A phenylalanine on a helix, with a glycine about one turn along, was the most distinctive residue of the site examined here, on a GNAT family N-acetyltransferase from Alphaproteobacteria. The designs were variants of an 82-residue minibinder. All structures and all effects on binding came from computation, and none was measured.

Target sequence: MLVEQVTEINEFDLQDLCEATEKSILEGGGFGWLASPARSGLEKFWRGVIQVPERSLFIGRMDGVVAGATQFVRPTRNNEAQSEAAKLTTNFVAPWARGYGLARNLAVAVEEAAVDEGFLVLNLDVRETQTAAIAFYESRGFIRWGKHPRYAKVDGNWIAGYHYFKDLRKMEA

Starting binder: MEYTEEEKQEIKEKLYDEIDKFKTREEKREYLKKFLEDNNLPQKIIDELDDLLDDAYNEEDFYVYVGYFLELHEGTFFAHIK

The starting binder could not be placed on the target with confidence. It served as the initial template, meaning the best design so far, from which each candidate was made and against which it was judged.

Arginine in place of Glu37, in the binder's second helix, was predicted to leave binding about the same. The charge reversal produced no reliable docking and was set aside.

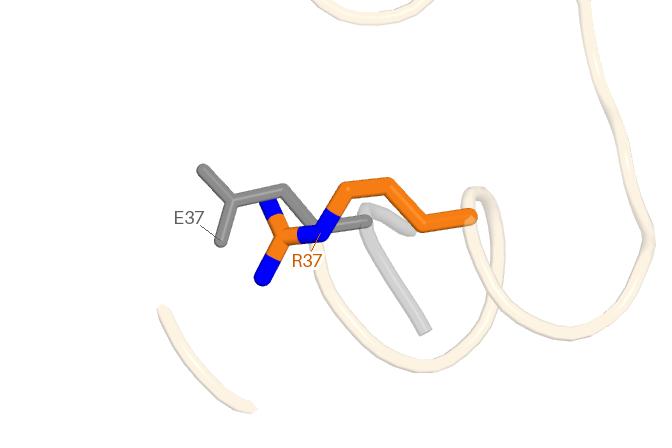
Arginine in place of Glu37, with no target residue near enough to draw; close-ups show the old side chain in gray, the new in orange and target residues in blue. The close-ups each come from a single predicted structure, whose polar contacts are dashed; the text goes by what most predictions agree on, which may be fewer bonds.

Leucine in place of Val64, in the fourth helix, was predicted to impair binding. Neither version had a trustworthy placement, so contacts could not explain the loss.

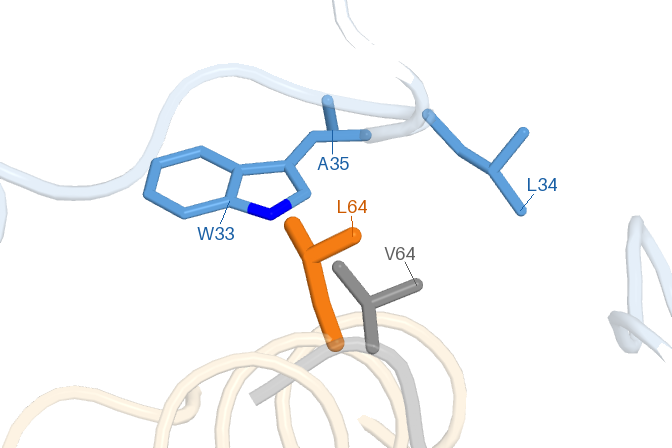
Leucine in place of Val64, the old binder overlaid on the new pose, with target Trp33, Leu34 and Ala35.

With threonine in place of Lys21, in the first helix, predicted binding hardly moved. The binder's position remained uncertain, and the lysine stayed.

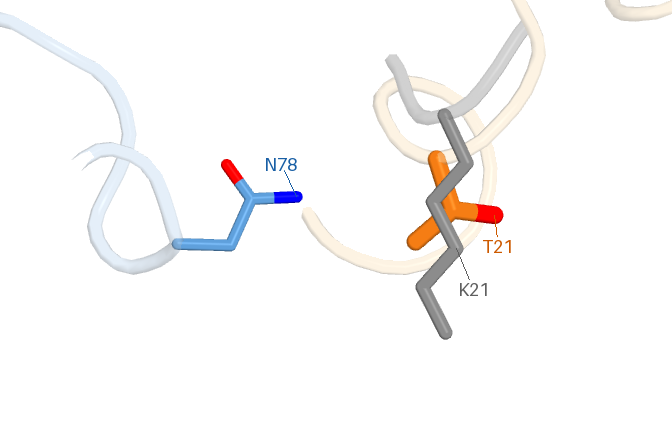
Threonine in place of Lys21, with target Asn78.

Leucine in place of Gly67, in the fourth helix, was predicted to impair binding. It added bulk where there had been no side chain, but there was still no dependable complex to interpret.

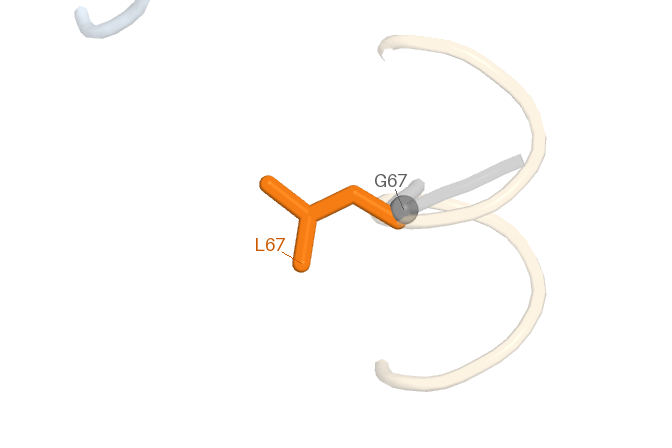
Leucine in place of Gly67, the old binder overlaid on the new pose, with no target residue near enough to draw.

Asparagine in place of Glu10, in the first helix, made no real difference to predicted binding. Removing this charge left the docking unresolved and the template unchanged.

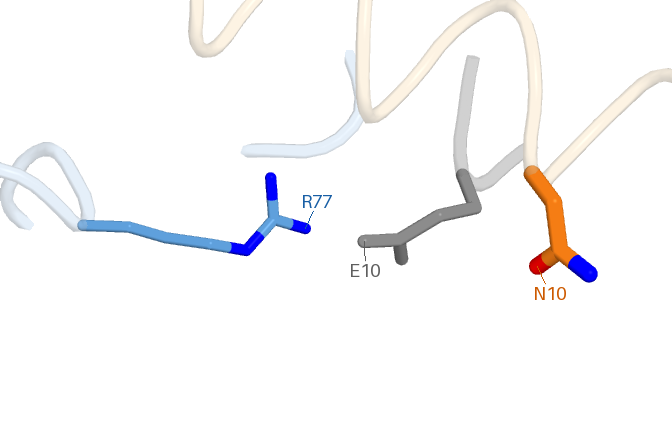
Asparagine in place of Glu10, with target Arg77.

Phenylalanine in place of Tyr16, also in the first helix, was predicted to improve binding greatly. The binder now took up a well-defined position, with the ring against Val52 and Pro53 in a target loop. Only a hydroxyl had been removed, and I would infer that this nonpolar patch could not repay the cost of burying it. This candidate became the template.

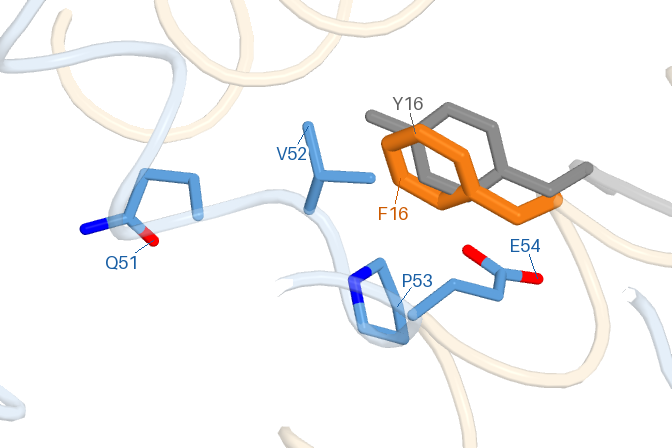
Phenylalanine in place of Tyr16, with target Gln51, Val52, Pro53 and Glu54.

Aspartate in place of Lys14, leucine in place of Tyr65 and tryptophan in place of Tyr68 were together predicted to impair binding. In the first helix, Asp14 made a salt bridge to target Arg77, which the lysine had only grazed. In the fourth, Leu65 gave up the tyrosine's light contact with target Gly41, Lys44 and Phe45, while Trp68 lay against Lys44 and Arg47 as its predecessor had. The new ion pair did not carry the combination, and no single substitution could be blamed.

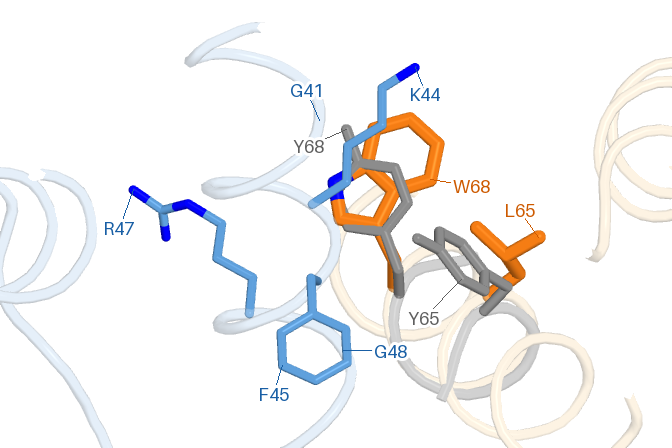
Tryptophan in place of Tyr68 and leucine in place of Tyr65, with target Gly41, Lys44, Phe45, Arg47 and Gly48.

Phenylalanine in place of Leu52, in the third helix, was also predicted to impair binding. The leucine had just reached target Lys44, whereas the ring made no lasting contact. Binder Glu60 gained a backbone hydrogen bond with target Arg55, but the candidate still fell short, perhaps because the larger side chain disturbed the binder's own helices.

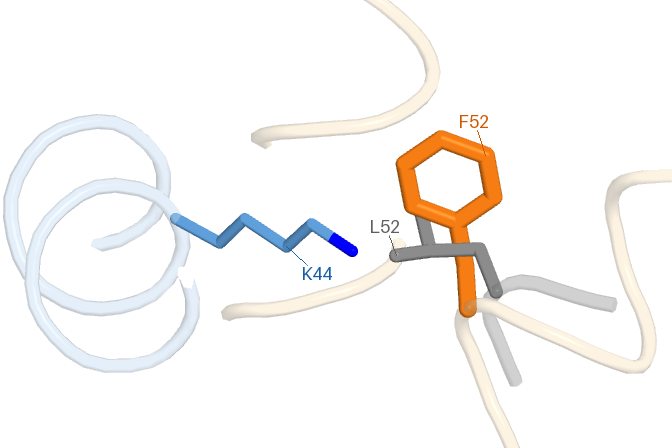
Phenylalanine in place of Leu52, with target Lys44.

Leucine in place of Gly67, now on the Phe16 template, was predicted to impair binding severely. The glycine had skimmed target Gly48 and Gln51, and with leucine the defined docking was lost. The two helices probably approached too closely here to admit a large side chain, which would also fit the earlier result with leucine.

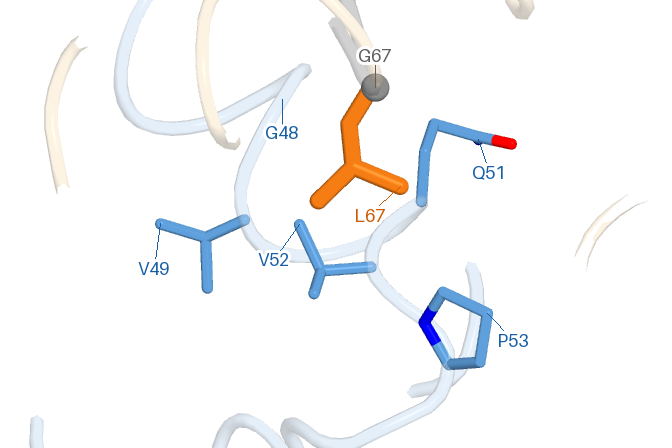
Leucine in place of Gly67, overlaid on the template's pose, with target Gly48, Val49, Gln51, Val52 and Pro53.

Isoleucine in place of Val64 was predicted to improve binding. Both residues rested on target Phe45, Gly48 and Val49, where the glycine left room on the helix surface. Isoleucine kept valine's branch at the beta carbon and added one carbon, plausibly filling that hollow better. Since leucine had done worse, albeit in an undocked design, shape seemed to matter as well as size. Ile64 was carried forward.

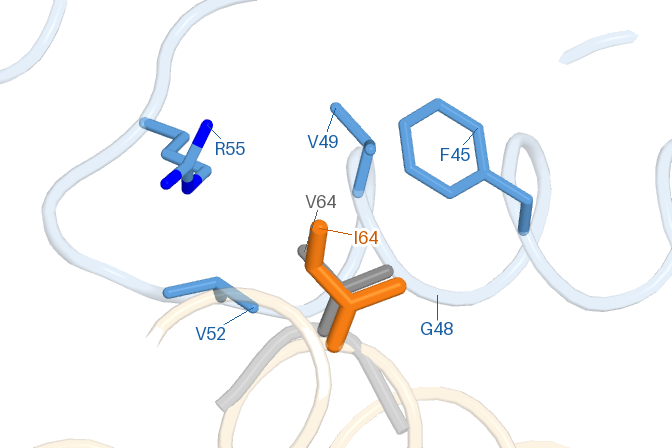
Isoleucine in place of Val64, with target Phe45, Gly48, Val49, Val52 and Arg55.

A candidate with arginine in place of Lys12, serine in place of Glu60 and serine in place of Gly67 was predicted to impair binding sharply. In the template, Lys12 hydrogen-bonded to target Gln51, Glu60 formed a salt bridge with Arg55 on a target strand, and Gly67 sat close to the target helix. The candidate could no longer be placed reliably. An altered donor, a lost charge or crowding could each have contributed.

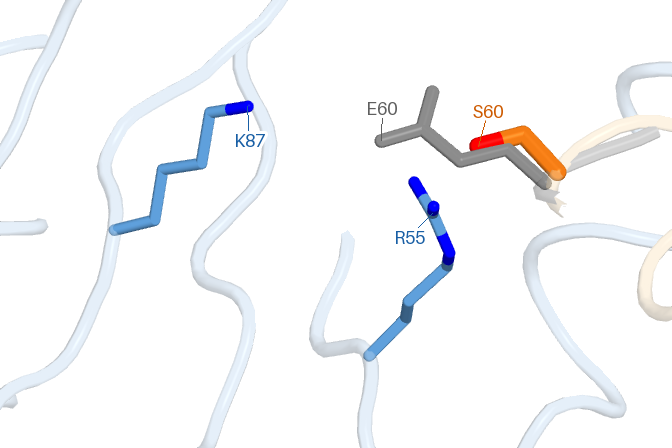
Serine in place of Glu60, overlaid on the template's pose, with target Arg55 and Lys87.

Histidine in place of Lys21 left predicted binding essentially unchanged. The lysine had brushed Asn78 in a target loop, and the histidine both leaned on it and hydrogen-bonded to it. An exposed hydrogen bond often just replaces one with water, which may be why the template was not displaced.

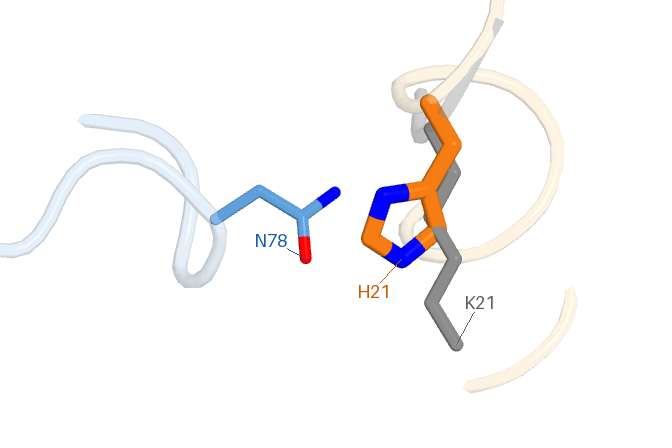
Histidine in place of Lys21, with target Asn78.

Glutamine in place of Tyr68 was predicted to impair binding by a wide margin. The tyrosine had lain against target Lys44 and Arg47, and glutamine kept only Lys44. These long basic side chains offer both aliphatic surface and positive charge to an aromatic face, and a slim amide was presumably a poor replacement. Tryptophan had kept both contacts, though its own effect was never isolated.

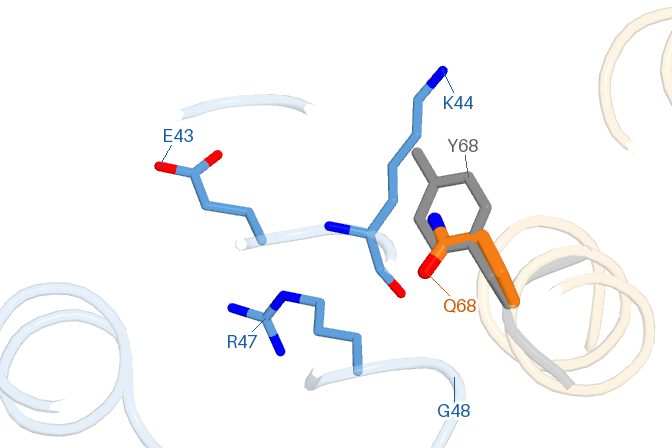
Glutamine in place of Tyr68, with target Glu43, Lys44, Arg47 and Gly48.

Tyrosine in place of Glu71, a turn further along the fourth helix, was predicted to improve binding substantially. The glutamate had rested against target Arg47 and Gln51 without forming a salt bridge. Tyrosine kept both contacts and added a hydrogen bond to Arg47, so a broad ring with a polar tip apparently suited this spot better than a negative charge. This became the new template.

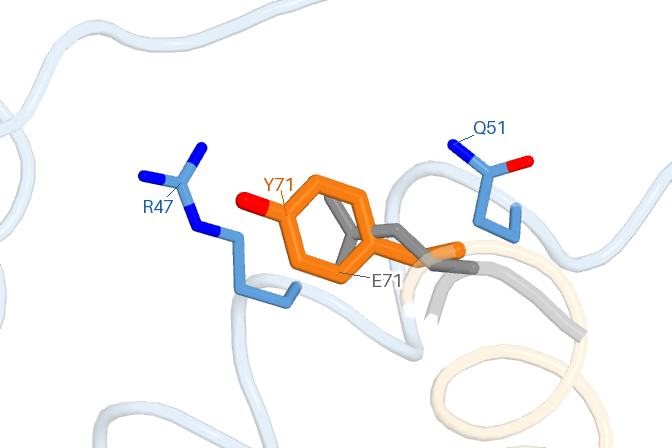
Tyrosine in place of Glu71, with target Arg47 and Gln51.

Leucine in place of Lys12, lysine in place of Glu60 and leucine in place of Ile64 were jointly predicted to impair binding severely. The model no longer settled on a docking. The substitutions removed the donor to target Gln51, put a positive charge where the partner of Arg55 had been, and reshaped the side chain over Phe45, Gly48 and Val49. Each was a plausible liability, but their shares could not be separated.

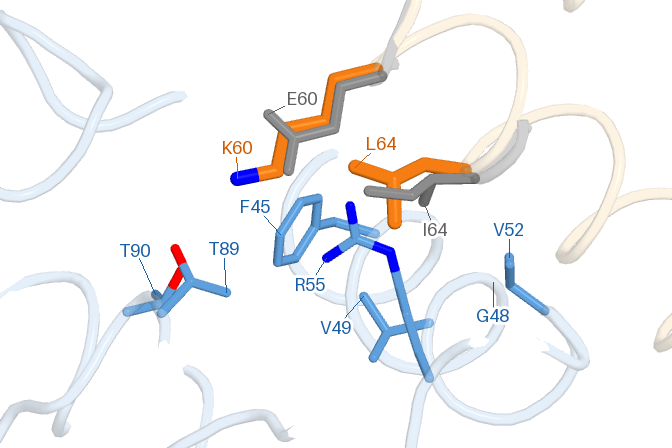
Leucine in place of Ile64 and lysine in place of Glu60, overlaid on the template's pose, with target Phe45, Gly48, Val49, Val52 and Arg55.

Asparagine in place of Asp20, lysine in place of Tyr57 and leucine in place of Asp61 were together predicted to improve binding. In the first helix, Asp20 had hydrogen-bonded to target Thr76 and Asn78; Asn20 instead bonded to Glu54 and rested on Thr76, while binder Asp17 lost a backbone hydrogen bond with Asn78. Leu61, in the fourth helix, reached target Phe45, which the aspartate had not steadily touched. Position 57, in a loop, made no persistent contact either way. A neutral amide beside an acid and a leucine beside an aromatic ring both made chemical sense, but the credit belonged to the set, and all three were kept.

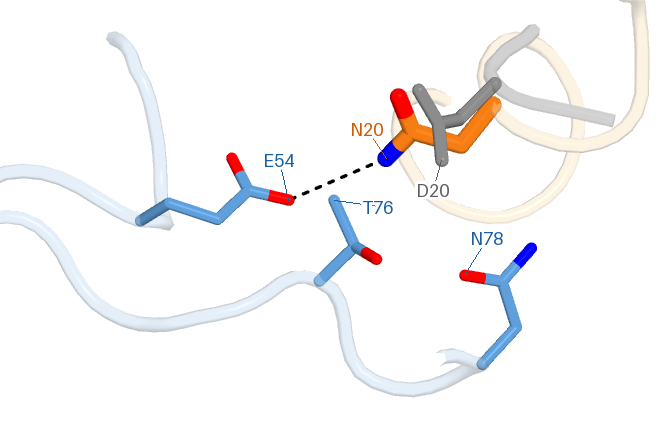
Asparagine in place of Asp20, with target Glu54, Thr76 and Asn78.

That candidate was the best overall, with a confidently modelled interface and predicted binding far better than at the start. It carried Phe16, Asn20, Lys57, Leu61, Ile64 and Tyr71.

Final binder: MEYTEEEKQEIKEKLFDEINKFKTREEKREYLKKFLEDNNLPQKIIDELDDLLDDAKNEELFYIYVGYFLYLHEGTFFAHIK

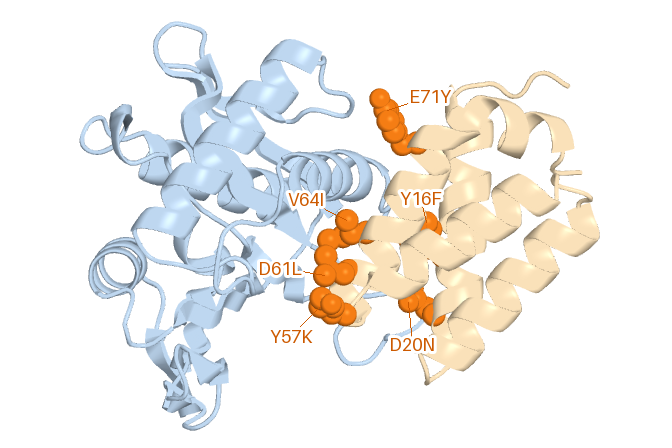
The whole final complex, with the target in pale blue, the binder in pale orange and side chains that differ from the start as orange spheres.

The predictions favored a binder that met this target with its first and fourth helices. The best-supported choices were phenylalanine at binder position 16 against target Val52 and Pro53, isoleucine at 64 over Phe45, Gly48 and Val49, and tyrosines at 68 and 71 along Lys44, Arg47 and Gln51. Leucine at 61 beside Phe45 and asparagine at 20 beside Glu54 were favored only as part of a group. Around these, the model paired binder Lys12 with target Gln51, Glu60 with Arg55, and Glu13 and Asp17 with Arg77, although Asp17 also lay near the like charge of Glu54. None of these polar pairs was tested alone.

The predictions argued against a ring hydroxyl at 16, phenylalanine at 52, leucine at 64, bulk in place of Gly67, glutamine at 68, and combinations that replaced Lys12 and Glu60. They favored well-fitted nonpolar side chains on the target's hydrophobic patch and aromatic rings along its basic flank, while an extra hydrogen bond to Asn78 brought no clear gain.